Mutating a minibinder against a bacterial DUF2283 domain-containing protein

Target, the DUF2283 domain-containing protein: MKIQYDVEVDALYIEFRPLESGTAENKDLSEDVIANYGPDGKLAGLEILNASVVLGEKLHKVIVEVTPVQHTVQTA

Starting binder: SILGALLRKLARMVRAGDSVEARRKQAEKIAIYVERQGMDEEFVRKARRLIELVDEDRREEVIDVLKDMARERGIDDI

Here is the predicted structure of the unmutated complex.
């Protein structure tokens, strides 16, 4: 998974999986949010323009919480 | 991609009849991004050409340039 944010043009791109050129089907989810679907019909990417407005602030930190979490210490 | 999103937005603004000022701001974002990515001079010229065409309200030519730029980069649905 790749996340690209360009501060100057305020554009965010999230790549969930590689998408071969010329194979995408794009769908407007809203004025500034576009979903990119691969030929298998699965979501491959997400394009967000005016991202600071959509997110409520400029992107400067991403937190990833993976749940459920397996304990790595058996006796703790 | 970010470039794909930027090109699509301008194409939509042109087709929707958005103001010249709004279209120009979007064309400027395209040029800024293209220049900063270090793309070749011919592609940069196309991006700057968009600004000129928007200022002159040459809507069909804006779409033609956008499609050409998209085709060069493998971007769909312009």
């Amino acid at each position: 998974m790749k996340i690209q944010y360009d501060v100057e043009v305020d554009a965010l791109y999230i790549e969930f999986r590689p998408l071969e050129s010329g194979t995408a089907e794009n769908k407007d989810l809203s004025e500034d949010v576009i979903a990119n679907y691969g030929p298998d019909g699965k979501l491959a990417g997400l394009e967000i323009l005016n991202a600071s407005v959509v997110l409520g602030e400029k992107l400067h930190k991403v937190i990833v919480e993976v749940t459920p979490v397996q304990h790595t210490v058996q006796t703790a | 991609s970010i470039l794909g999103a930027l090109l699509r937005k301008l194409a939509r603004m042109v087709r929707a009849g958005d103001s010249v000022e709004a279209r120009r701001k979007q064309a400027e974002k395209i040029a800024i991004y293209v220049e900063r990515q270090g793309m070749d001079e011919e592609f940069v010229r196309k991006a700057r050409r968009l600004i000129e065409l928007v200022d002159e309200d040459r809507r069909e030519e804006v779409i033609d340039v956008l499609k050409d730029m998209a085709r060069e980069r493998g971007i769909d649905d312009i």

All structures and outcomes here were computed by a predictive model, and none was confirmed by experiment.

1. The first step, I2R, made the binder far less likely to bind, by the model. In the binder's first helix, I2 had rested against target Q4, A11 and Y13. Arginine left that patch for salt bridges with target D6 and E47, while binder S1 and R8 lost their bonds to target E47, and binder K9 its bridge to target E31. The new charge pairs apparently could not make up for the lost nonpolar packing and neighbouring bonds. The starting design remained the running best.

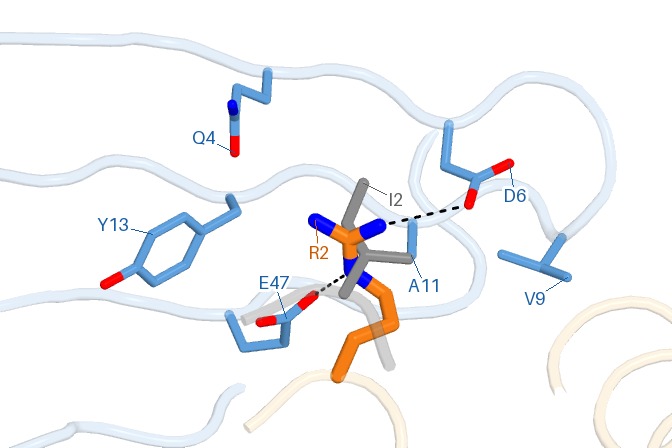
Binder mutation I2R, with the old side chain in gray, the new one in orange, and target residues including Q4, D6, A11, Y13 and E47 in blue. Dashes in these pictures mark polar contacts in a single prediction; some don't hold up in repeat predictions, and the text doesn't count them.

2. I32W+D76M left predicted binding about the same and was not kept. In the binder's second helix, tryptophan lay against target E8 and V9 as isoleucine had. In the binder's end loop, methionine gave up aspartate's hydrogen bonds to the backbone of target T23 and A24, but touched target G22 and A24 and bonded to target N26 through its own backbone. With other contacts also gained and lost, the changes may have cancelled out.

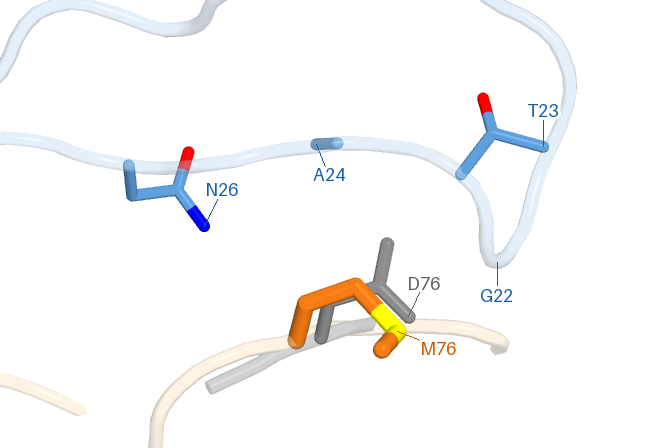
Binder mutation D76M beside target G22, T23, A24 and N26.

3. A5W+G74L was predicted to weaken binding greatly. Binder A5, in the first helix, had sat against target E47 and L49, whereas loop residue G74 only grazed target S21 and G22. The model could not place the mutant reliably. Tryptophan may have been too large for alanine's space, though the effects of the two mutations could not be separated.

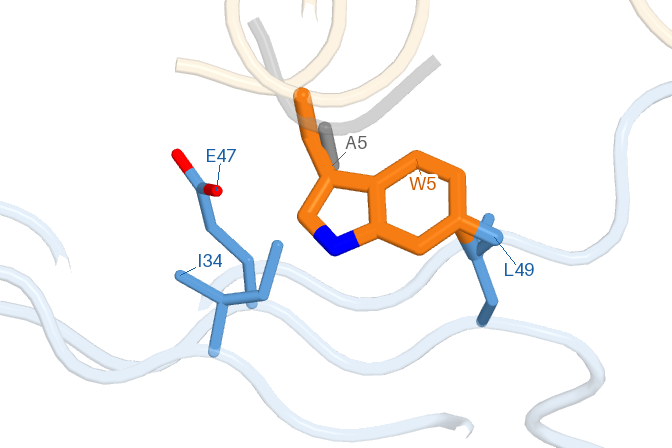
Binder mutation A5W with target I34, E47 and L49.

4. With L6K, the model found binding far less likely. Leucine in the binder's first helix had made a hydrophobic contact with target L49, and the lysine variant gave no dependable arrangement of the complex. A plausible reason was the cost of putting a charge against a nonpolar side chain.

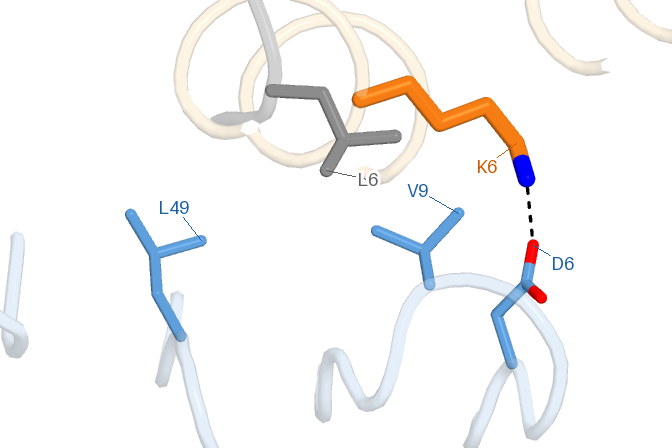
Binder mutation L6K near target D6, V9 and L49.

5. R8L weakened predicted binding. Binder R8, also in the first helix, had leaned on target N26 and formed a salt bridge with target E47. Leucine touched target I34 instead, which suggested that a new hydrophobic contact was no guarantee of a better interface.

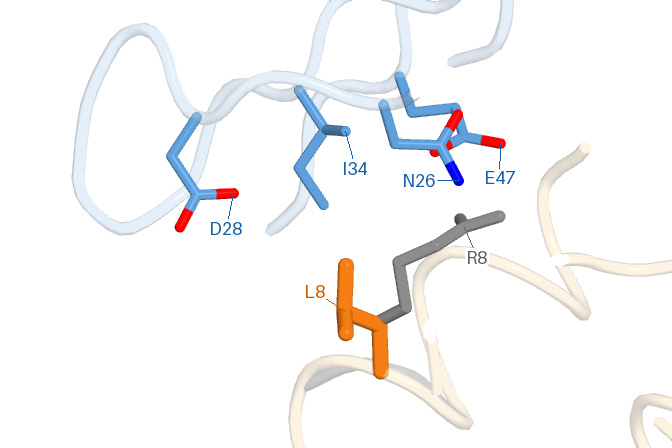
Binder mutation R8L among target N26, D28, I34 and E47.

6. The pair A5Y+K9E left the design much less likely to bind, by the model. Binder K9 had bridged to target E31 and D32 and lain along target L49, which binder A5 also touched. The mutant had no trustworthy placement. Glutamate could have been repelled by the acidic loop, and tyrosine could have crowded the alanine site, so either might have been responsible.

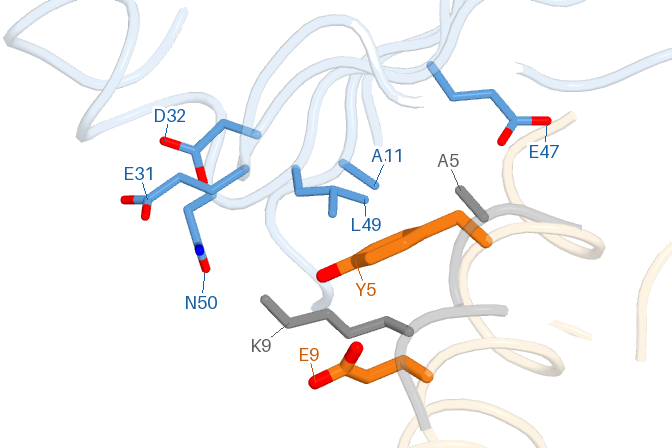
Binder mutations A5Y+K9E with target residues including E31, D32, E47 and L49.

7. Weaker binding was predicted for I2M+R36Y. Methionine kept isoleucine's partners and also reached target Y5 and D6. In the binder's second helix, tyrosine stayed against target E8 but lacked arginine's salt bridges to target D6 and E8. The cost may have come from that loss or from methionine's greater flexibility.

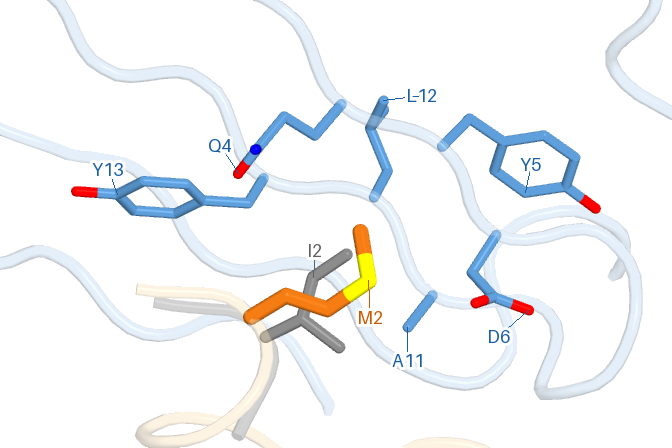
Binder mutation I2M with target Q4, Y5, D6, A11, L12 and Y13.

8. I2V+G74T made binding less likely, by the model. The shorter valine held on to target A11 but no longer reached Q4 or Y13, while threonine settled against target S21. Reduced packing at binder position 2 was a reasonable explanation, although valine was never tried alone.

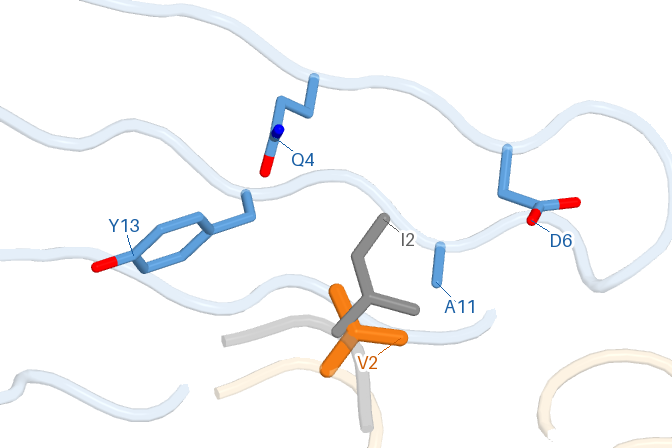
Binder mutation I2V beside target Q4, D6, A11 and Y13.

9. R8S made little difference to predicted binding and was not carried forward. Serine gave up arginine's contacts with target N26 and E47 and only brushed target D28. The salt bridge therefore seemed dispensable, and its loss alone could not explain the result for leucine in step 5.

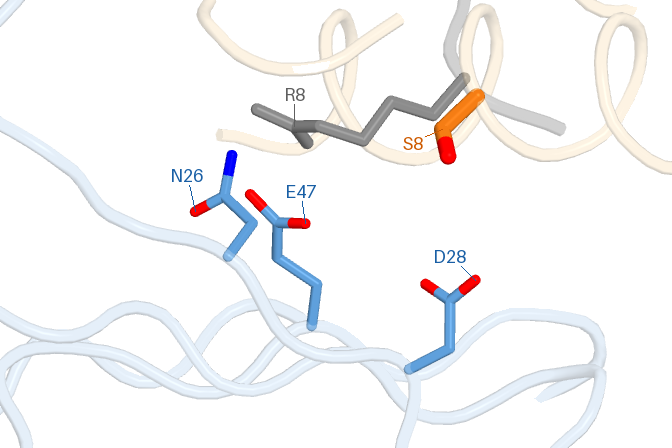
Binder mutation R8S with target N26, D28 and E47.

10. After R73K+D77E, the design was about as likely to bind as before, by the model. Binder position 73, in the fourth helix, hardly reached target S21 with either side chain. In the binder's end loop, glutamate kept aspartate's hydrogen bond to the backbone of target N26 but lost the other bond to that residue. The starting design was still the running best.

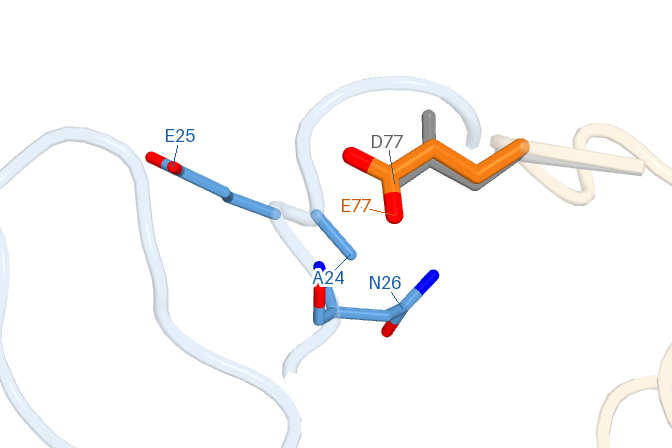
Binder mutation D77E near target A24, E25 and N26.

11. I2F+I32K was predicted to weaken binding. Phenylalanine retained target A11 and Y13 and exchanged Q4 for D6 and L12, while lysine all but abandoned isoleucine's packing against target E8 and V9. Binder S1, K9 and K29 also lost polar links to target E47, E31 and N50, respectively. Either the bulky ring or the loss of packing at position 32 could have unsettled the fit.

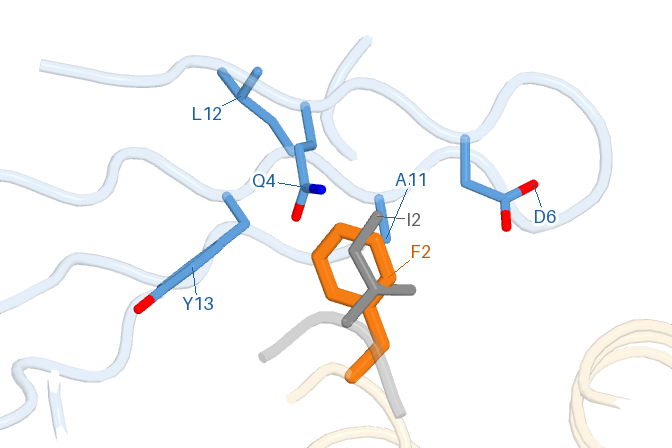
Binder mutation I2F among target Q4, D6, A11, L12 and Y13.

12. R36H made the design more likely to bind, by the model, and gave a new running best. Histidine stayed against target E8 and replaced arginine's salt bridges to target D6 and E8 with hydrogen bonds, while binder K9 lost its bridge to target E31. A compact polar side chain may have fitted this acidic spot better than a long, flexible one.

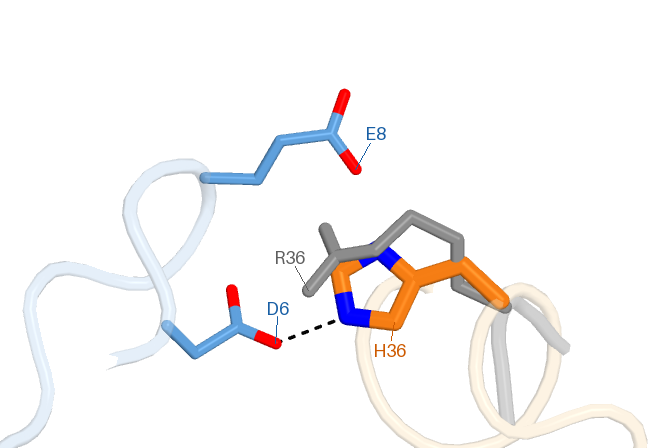
Binder mutation R36H with target D6 and E8.

13. Made on the design carrying H36, R8K+H36N had no clear effect on predicted binding and was set aside. Lysine preserved the salt bridge to target E47 and added contact with target I34. Asparagine hydrogen-bonded to target E8 but not D6. Elsewhere, binder K9 regained target E31 and binder G74 lost a backbone bond to target G22, so gains and losses perhaps balanced.

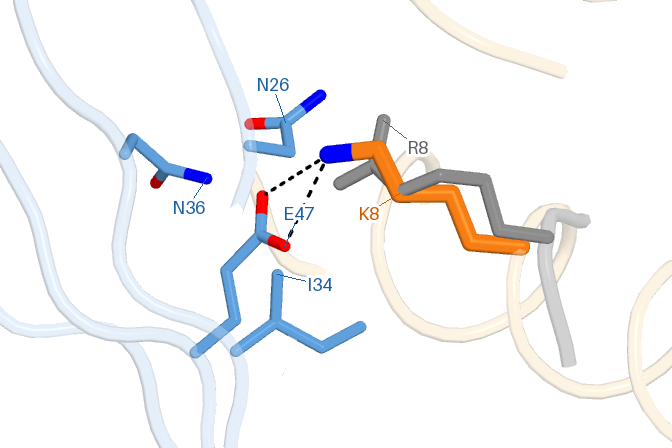
Binder mutation R8K beside target N26, I34, N36 and E47.

14. Q37N neither strengthened nor weakened predicted binding appreciably, so the running best stood. Glutamine in the binder's second helix had only skimmed target D6. Asparagine formed a hydrogen bond to it, but binder H36 lost its own, so one donor seemed simply to have replaced another.

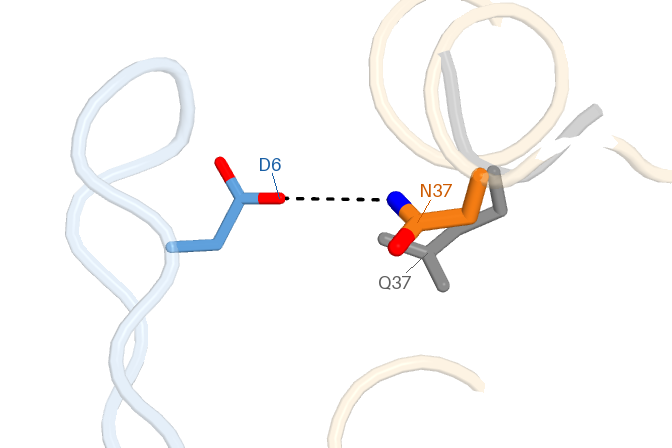
Binder mutation Q37N with target D6.

15. By the model, S1N left the likelihood of binding essentially unchanged, and it was not retained. The binder's first residue still bonded to target E47 through its backbone, an interaction that needs no particular side chain. Asparagine's added contact with target Y13 brought no evident benefit.

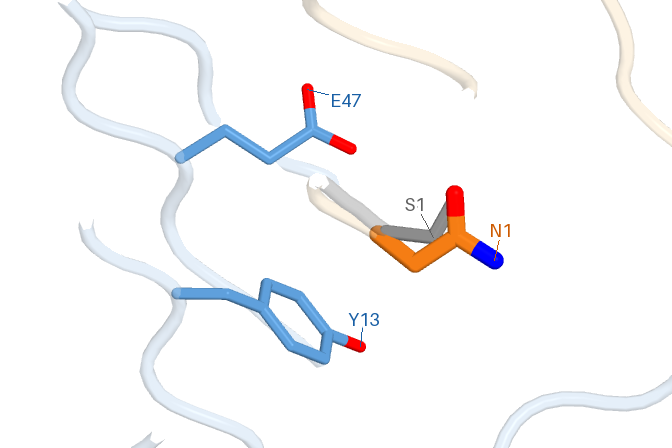
Binder mutation S1N near target Y13 and E47.

16. S1G+D76E was predicted to strengthen binding, and both mutations joined H36 in the running best. Glycine preserved the backbone bond to target E47. Binder D76 had by then only rested against target G22, whereas glutamate hydrogen-bonded to the backbone of target G22 and T23 and lay against G22 and A24. Its longer reach may have suited this loop, but a contribution from glycine could not be excluded.

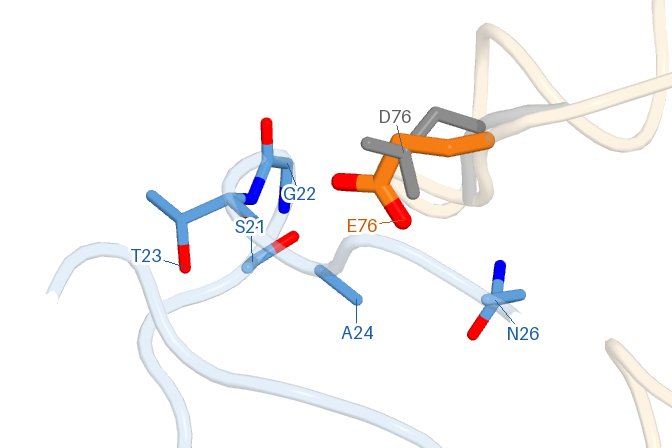
Binder mutation D76E with target S21, G22, T23, A24 and N26.

17. Predicted binding stayed about level with R73Y, which was not kept. Tyrosine, like arginine, made only glancing contact with target S21, and binder G74 lost its backbone bond to that residue. As in step 10, position 73 appeared too peripheral to matter much.

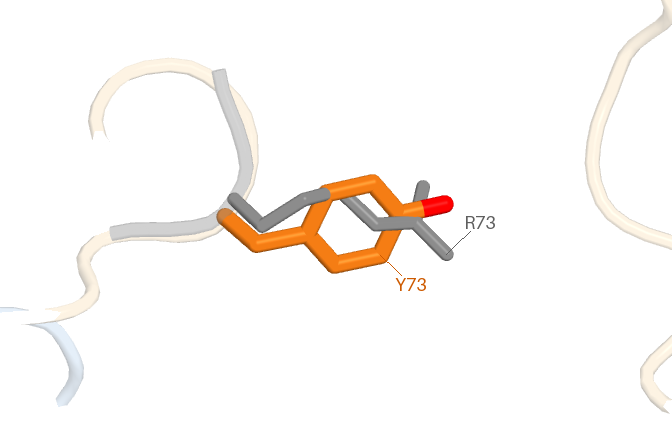
Binder mutation R73Y, with no target residue close enough to be drawn.

18. With Y33R+G74N, binding became more likely, by the model, and the pair entered the running best. In the binder's second helix, arginine traded tyrosine's packing against target D6 and V9 for a salt bridge to D6. Asparagine kept glycine's backbone bond to target G22 and lay against target S21 instead of hydrogen-bonding to it. Binder K9 recovered its bridge to target E31, while binder I2 lost touch with target Q4. Better charge pairing or a closer loop fit could have helped, but neither mutation was tested alone.

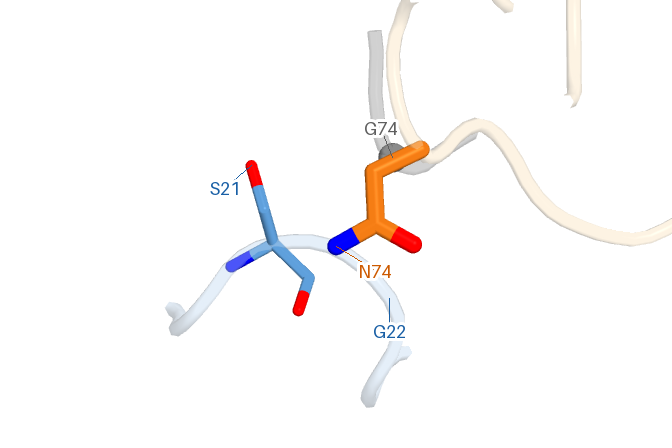
Binder mutation G74N beside target S21 and G22.

19. R8H was predicted to weaken binding and was discarded. Histidine lost arginine's salt bridge to target E47 and found no lasting partner. Binder E76 also shifted from target G22 and T23 to N26. Since serine had been tolerated at position 8 in an earlier design, this loop rearrangement may have mattered more than the missing bridge.

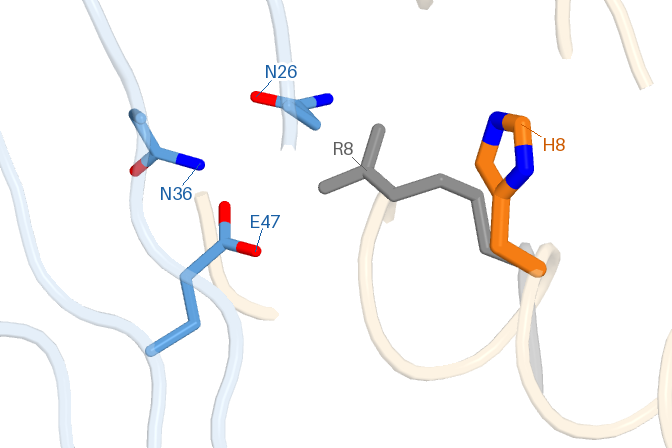
Binder mutation R8H with target N26, N36 and E47.

The overall best design came from step 18 and carried S1G+Y33R+R36H+G74N+D76E. By the model, it was far more likely to bind than the starting design, and its interface was predicted with confidence.

Final binder: GILGALLRKLARMVRAGDSVEARRKQAEKIAIRVEHQGMDEEFVRKARRLIELVDEDRREEVIDVLKDMARERNIEDI

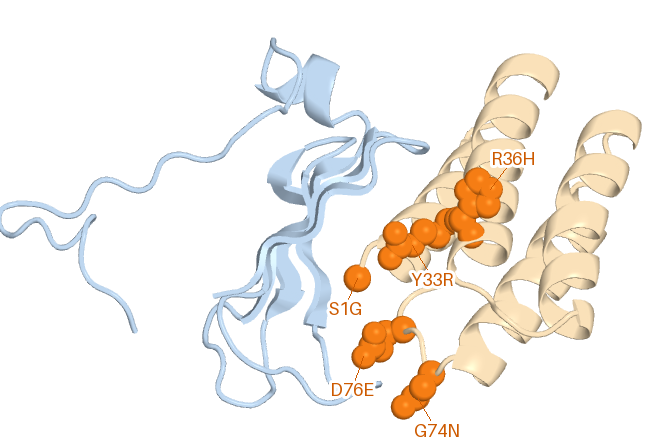
The whole final complex, with the target in pale blue, the binder in pale orange and the side chains that differ from the start as orange spheres.

The predictions favored a closely fitted nonpolar face on the binder's first helix: I2 against target A11 and Y13, and a small A5 and a hydrophobic L6 against target L49. Around it, they favored basic side chains facing the target's acids, with binder K9 at target E31 and D32 and binder R33 at target D6. In the second helix, binder K29 and I32 covered target V9, and histidine was preferred to arginine at position 36, although in the final design it kept only its packing against target E8. In the end loop, the favored design used polar residues, with binder N74 and E76 bonding to the target backbone from G22 to A24 and binder D77 to target N26. The evidence for R33, N74 and E76 came only from paired mutations.

The predictions argued most clearly against a positive charge at binder position 2 or 6. Every other replacement of I2 also fared worse, as did large aromatics at position 5, an acid at position 9 and lysine at position 32, though each came with a second mutation. Binder position 8 accepted arginine, serine or, in a pair, lysine, while leucine and histidine were disfavored there.